# Designing a minibinder for a gamma-glutamylcyclotransferase

The target is a gamma-glutamylcyclotransferase from Omphalotaceae.

Target sequence: MSTSVTSPTLYFGYGSNIWRNQMERRCPESKFIGVGLLKDWRWFLNERGVANIANSEGNEVYGFIYELNARDEATLDRFEGAPDIYQKVYDVPVKVTVRSGKGPIDEGEIVNTMVYVDHEKVKDGKIREEYIARLHFAMEDGIKEGIPKEYFDKYFSPFVPSQV

Starting binder: GVSNREVNELKAELRRAAAEEKNPETHEQLLDFVELLDTLQYLLNDGADRMSRARKEQVESWLEEAVRRARAYLRAVAAAQ

Predicted structure:
Amino acid sequence: MSTSVTSPTLYFGYGSNIWRNQMERRCPESKFIGVGLLKDWRWFLNERGVANIANSEGNEVYGFIYELNARDEATLDRFEGAPDIYQKVYDVPVKVTVRSGKGPIDEGEIVNTMVYVDHEKVKDGKIREEYIARLHFAMEDGIKEGIPKEYFDKYFSPFVPSQV
Amino acid sequence: GVSNREVNELKAELRRAAAEEKNPETHEQLLDFVELLDTLQYLLNDGADRMSRARKEQVESWLEEAVRRARAYLRAVAAAQ
Repeated sequence: MSTSVTSPTLYFGYGSNIWRNQMERRCPESKFIGVGLLKDWRWFLNERGVANIANSEGNEVYGFIYELNARDEATLDRFEGAPDIYQKVYDVPVKVTVRSGKGPIDEGEIVNTMVYVDHEKVKDGKIREEYIARLHFAMEDGIKEGIPKEYFDKYFSPFVPSQV
Repeated sequence: GVSNREVNELKAELRRAAAEEKNPETHEQLLDFVELLDTLQYLLNDGADRMSRARKEQVESWLEEAVRRARAYLRAVAAAQ
């Protein structure tokens, strides 16, 4: 497989960037590819009260796969505080469970993604107040695009208060 | 540079504006400024001792620009009222 100098990055987003409206505002040239599944990792809220993931045999993380050009990736790095807060992990294998639209990537395919991971703040924490609404928007978009509701019930609900 | 107090006051102003904003796109843009300011402020408060001088200056420059843009956006929102 050959790559060009300008080849886009496949980004796997597992937190509030599942909320597509937020992602479109921050990364306006990004392309939504579909739903991804990352096995043997666990989703949690960390000491900063924001989403993180870590290796965890037997667990799983659903999220969205986006294609980013260099400009949008640079912008996203600023929002993520990379490399100082989140570090970029490359070649993370994610299975495409739902394909949105058309393109060369097929449903069922395993693709190598870039993922933001905080290697330092890895303990469970309490959600930040302003993050609650964003995660609810993200869960709505996730379910709409094909992330099983049972995934959010299992992994998000222990951390994310209900909106009543 | 911009002080923590100035950033905290600006974040509070942005949140108040967002709470009263009826246009969903404007509401969300106001909260995006809050998130960006919060991230850059956290880097300078939590990570400054681990940064090179050049990196710290770069992050400070990004914070100053974010403050200028957030204030300009608040003025544009107010003028549209």

Every complex described here is a computed model, and every binding outcome is a prediction drawn from it rather than a measurement.

## Helix 2, from the middle to the ends

What happens if binder L36, in the middle of helix 2, shrinks to alanine?

Result: L36A is predicted to weaken binding. The leucine rests against target F79, and with alanine the binder cannot be placed reliably. A methyl group is probably too short to cover that aromatic ring.

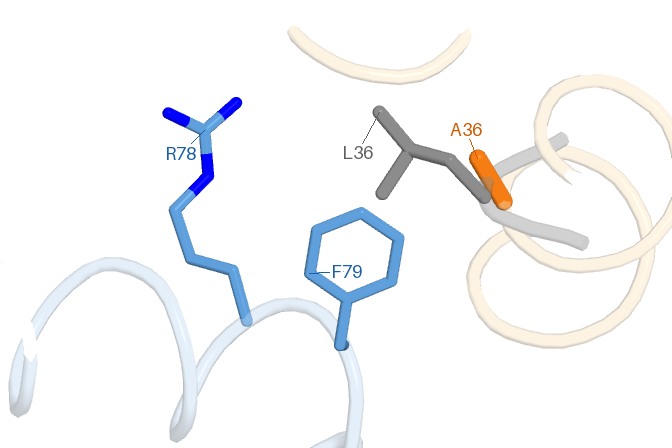
L36A beside target R78 and F79, with the old side chain gray, the new one orange and target residues blue. The close-ups each come from a single predicted structure, whose polar contacts are dashed; the text counts only contacts that most of the models share.

Can another leucine, binder L43, give way to a polar glutamine?

Result: L43Q is expected to help, and it enters the parent sequence, the best design so far. Glutamine keeps the leucine's contacts with target D84 and I85, reaches G81 and hydrogen-bonds to D84. An amide seems a better neighbor for that carboxylate than a hydrocarbon.

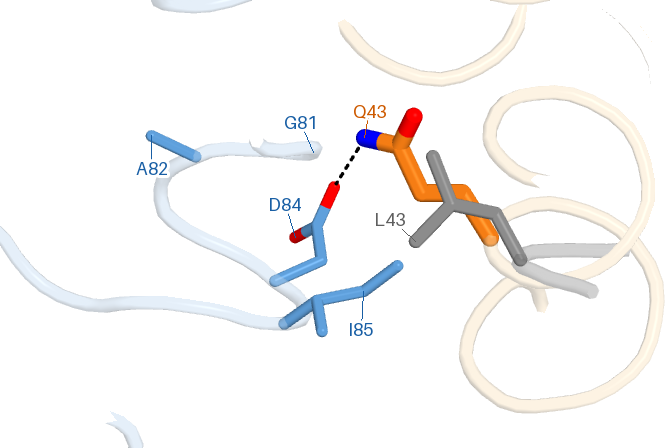
L43Q with target G81, A82, D84 and I85.

What if binder D38 loses its side chain and becomes glycine?

Result: D38G leaves predicted binding about the same, so D38 stays. Its salt bridge to target R128 disappears in the variant, which suggests that this pair contributes little overall.

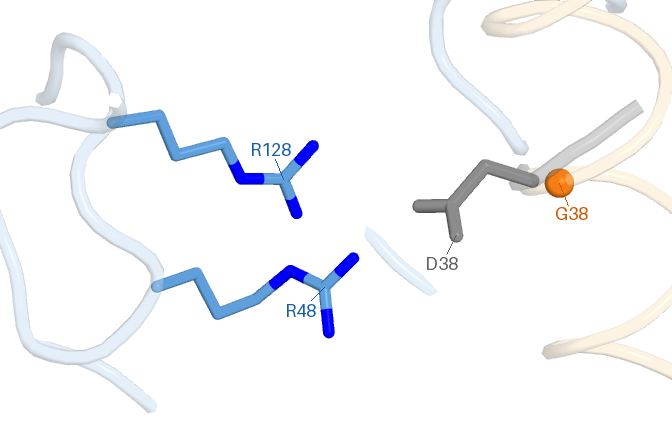
D38G near target R48 and R128.

How does proline fare in place of binder E25, early in helix 2?

Result: E25P is expected to hurt. Neither residue holds a steady contact with the target, so contacts do not explain the loss. Proline may disturb the local backbone.

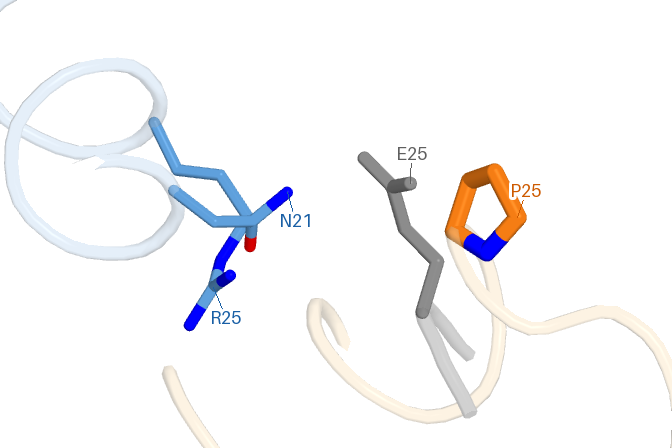
E25P near target N21 and R25.

## The arginine cluster

Can threonine stand in for binder D32?

Result: D32T is predicted to weaken binding greatly. The aspartate forms salt bridges with target R25, R26 and R134, whereas the variant finds no dependable placement. Threonine has no charge to offer these arginines, which is the likely problem.

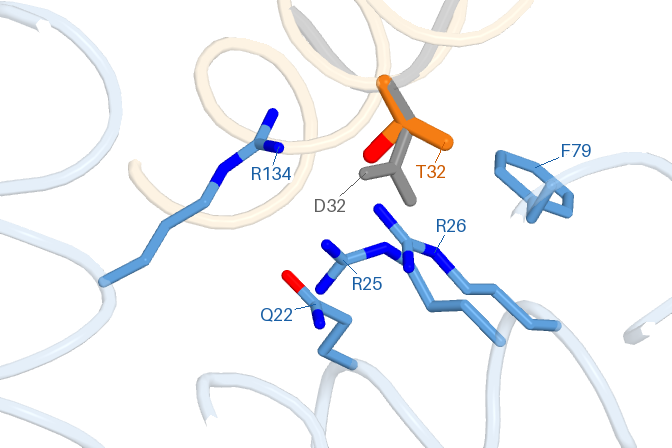
D32T laid onto the parent sequence's pose, with target Q22, R25, R26, F79 and R134.

And if binder D32 becomes glutamate, with the same charge on a longer arm?

Result: D32E is expected to hurt, though less severely. Glutamate still pairs with target R25 and R26 and touches F79, but it loses the bridge to R134. Length appears to matter as well as charge, and the parent sequence keeps D32.

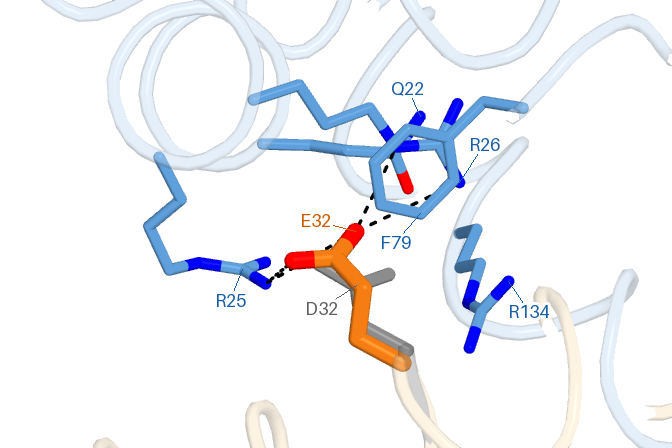
D32E among target Q22, R25, R26, F79 and R134.

## Helix 1 and the start of helix 2

Does it matter if binder K11, on helix 1, becomes methionine?

Result: K11M is predicted to strengthen binding and is carried forward. Neither side chain steadily touches the target, so the contacts give no reason. An effect on the binder's own fold is possible.

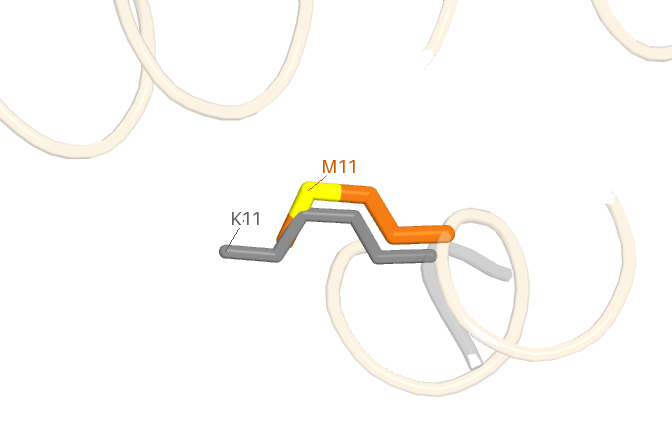
K11M, with no target residue close enough to draw.

What does a bulky tryptophan do in place of binder E28?

Result: E28W is expected to help greatly, and it joins the parent sequence. Glutamate lies against target W19 and R25, while tryptophan also covers A133, R134 and F137. Its broad ring probably buries this patch of aromatic groups and arginine stems well. Elsewhere, binder E35 stops packing against target R134, and binder R15 no longer sits near the like-charged target R128.

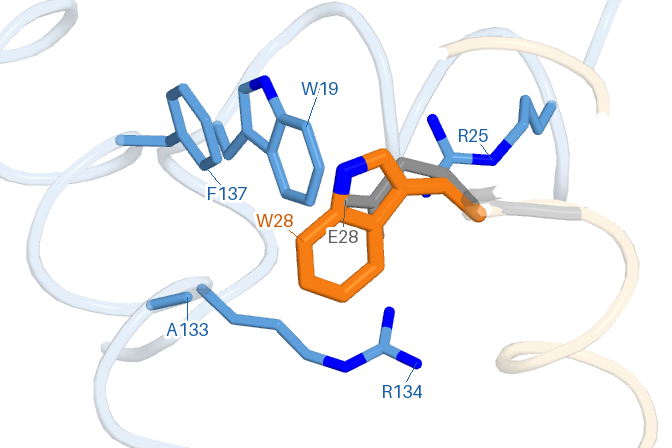
E28W with target W19, R25, A133, R134 and F137.

What follows when binder E25 trades its acid for the amide of glutamine?

Result: E25Q makes little predicted difference and is not kept at this step. Glutamine hydrogen-bonds to target N21, where glutamate has no steady partner. Such a bond may do little more than replace one with water.

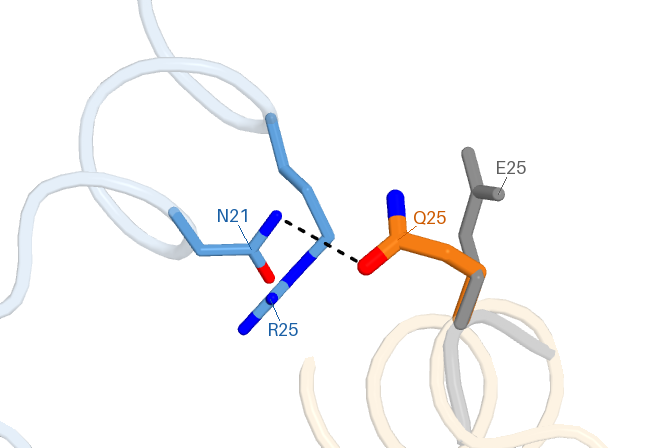
E25Q beside target N21 and R25.

Would isoleucine, also hydrophobic, serve in place of binder W28?

Result: W28I is predicted to weaken binding sharply. Of the tryptophan's partners, only target W19 remains, and binder D32 loses its salt bridge to target R26. The site seems to need the reach of a large, flat ring, so W28 stays.

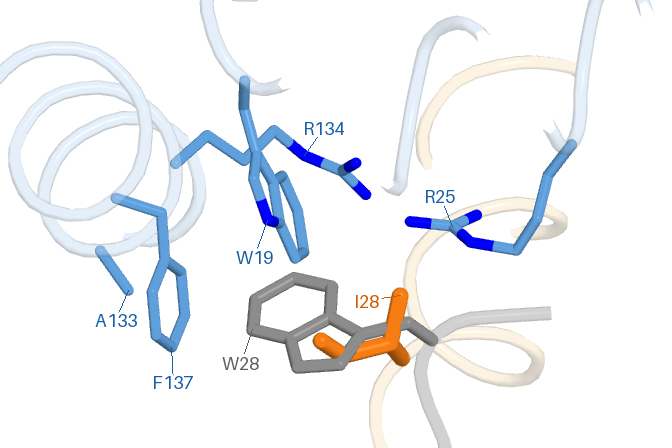
W28I with target W19, R25, A133, R134 and F137.

## Helix 3 and the wider binding face

What comes of changing binder E60, on helix 3, to glutamine?

Result: E60Q is expected to be roughly neutral and is set aside. Neither residue has a lasting contact with the target, which fits that outcome.

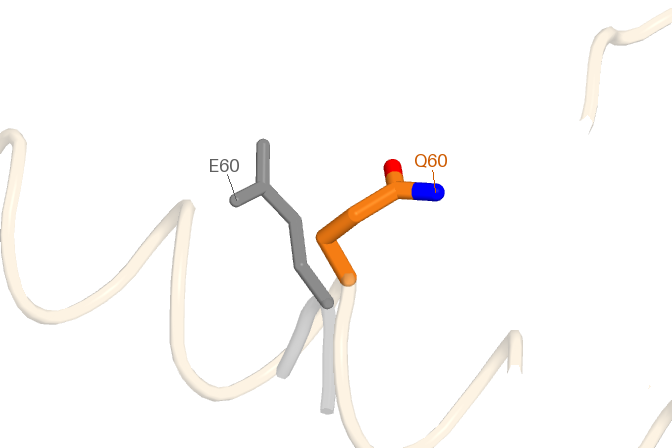
E60Q, with no target residue near enough to show.

How does the binder respond to R15I, D32S, L36A and Y42W together?

Result: These mutations are expected to hurt badly. In the parent sequence, binder R15 pairs with target E130 and binder D32 with the arginine cluster. Binder L36 lies against target R78 and F79, and binder Y42 against target R48 and I85. The variant has no trustworthy pose to compare. Earlier steps make D32S and L36A plausible causes, but this step cannot divide the blame.

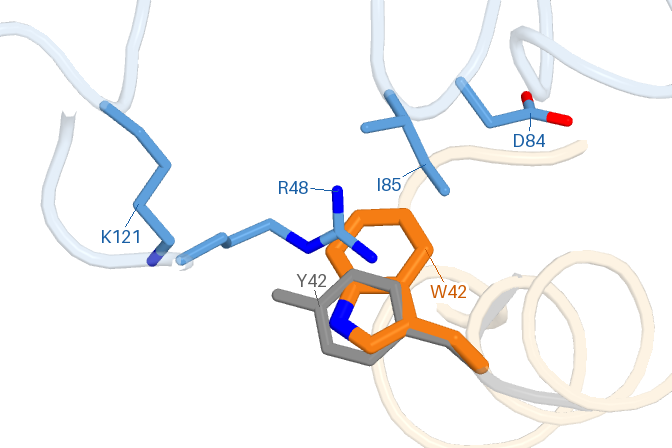
Y42W, from the combined variant laid onto the parent sequence's pose, with target R48, D84, I85 and K121.

What if the charge of binder R55 is reversed with aspartate?

Result: Predicted binding is about unchanged by R55D, and R55 remains. The mutation removes a salt bridge to target D84 and a hydrogen bond to the backbone of target A82. Binder Q43 gains a hydrogen bond to the backbone of target G81, which may compensate.

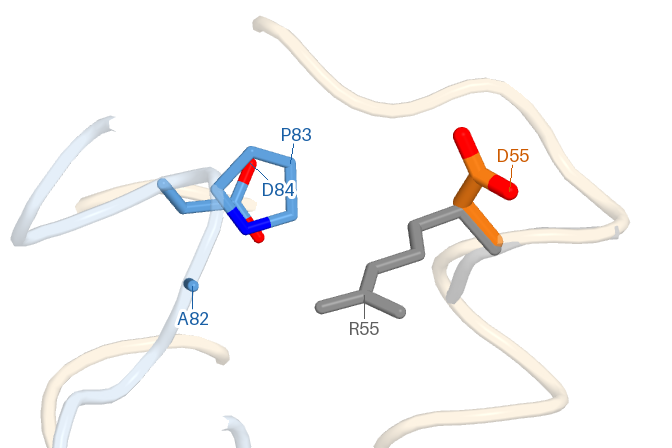
R55D near target A82, P83 and D84.

What about reversing the charge of binder D32 with lysine?

Result: D32K is predicted to weaken binding severely and is dropped. The acid that bridges target R25, R26 and R134 is gone, and no reliable complex emerges. Those arginines would likely repel a lysine.

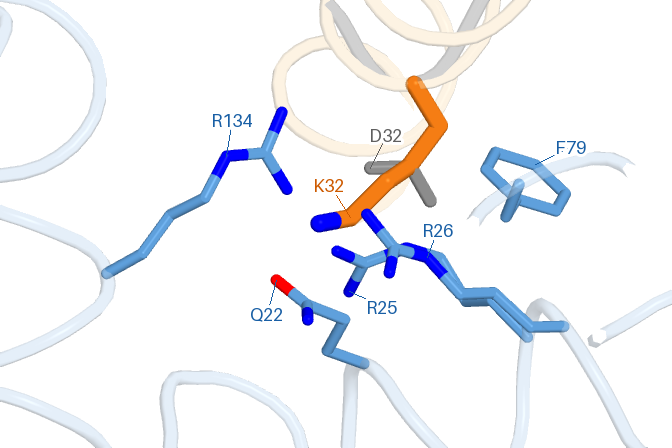
D32K laid onto the parent sequence's pose, with target Q22, R25, R26, F79 and R134.

## The rim and the patch around target R78

What is the joint effect of binder mutations E25Q, G47L, K56R and W62D?

Result: The set is predicted to strengthen binding, and all of it enters the parent sequence. Binder positions 25 and 47 both acquire steady partners: Q25 hydrogen-bonds to target N21 and leans on target R25, while L47 covers target D84 and I85. Binder R56, like the lysine before it, has none, and D62 touches target R78 as the tryptophan does. Binder D32 also gains contact with target F79.

The added leucine packing is a plausible explanation, since E25Q alone changes little, but no single mutation can be given the credit.

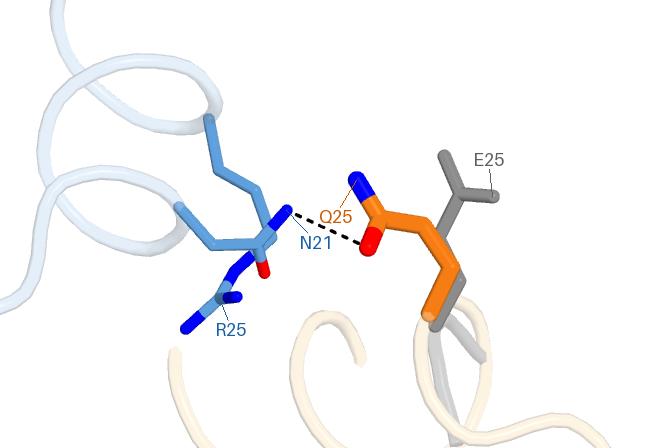
E25Q in the combined variant, with target N21 and R25.

Where do R15L, Q29R, L36I and D62H, made together, take the binder?

Result: This combination is expected to hurt and is not adopted. Binder L15 loses the arginine's salt bridge to target E130, and the backbone of binder L31 loses its hydrogen bond to target R134. Binder R29 presses against target R25, which glutamine only grazes. Binder I36 still meets target R78 and F79, and binder H62 still meets R78. The lost polar contacts or the added positive charge near target arginines may be responsible, but neither is tested alone.

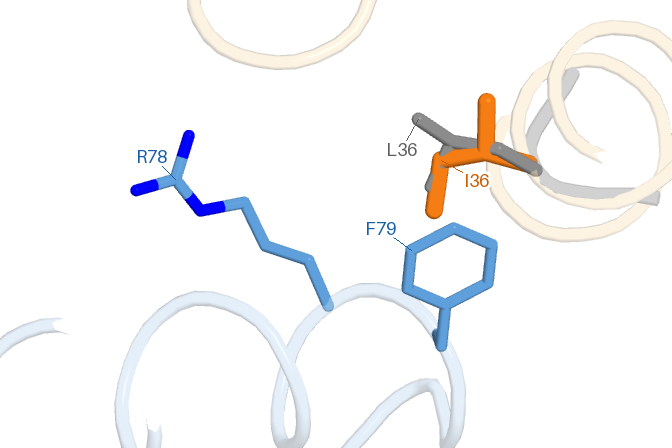
L36I in the combined variant, with target R78 and F79.

## The whole interface

The best design carries K11M, E25Q, E28W, L43Q, G47L, K56R and W62D. It is predicted to bind far more strongly than the starting binder, and its interface is modeled with confidence.

Final binder: GVSNREVNELMAELRRAAAEEKNPQTHWQLLDFVELLDTLQYQLNDLADRMSRARREQVESDLEEAVRRARAYLRAVAAAQ

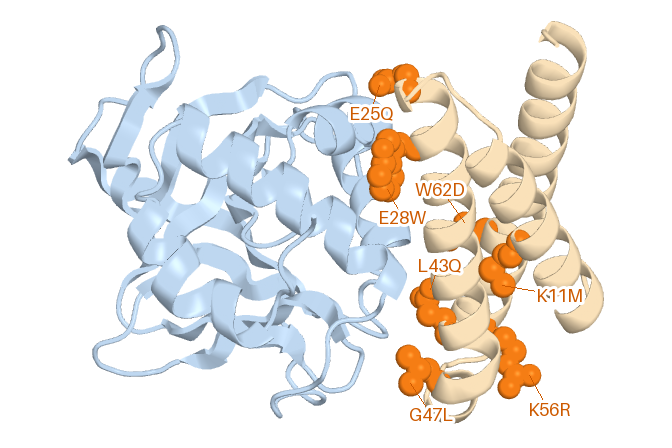
The final complex, with the target pale blue, the binder pale orange and side chains that differ from the start as orange spheres.

What, then, does this target want? The predictions favor an interface carried by binder helix 2. Position 28 does best with a broad tryptophan ring across target W19, R25, A133, R134 and F137. Position 32 calls for aspartate, a short acid facing target R25, R26 and R134. Leucine at 36 suits target F79, and glutamine at 43 offers both packing and a hydrogen bond to target D84.

They also favor binder M11, for reasons the contacts do not show, and Q25, L47, R56 and D62 as a group. The salt bridges of binder D38 and R55 each appear dispensable. The predictions argue against lengthening, neutralizing or reversing the acid at 32, against isoleucine at 28 or alanine at 36, and against proline at 25.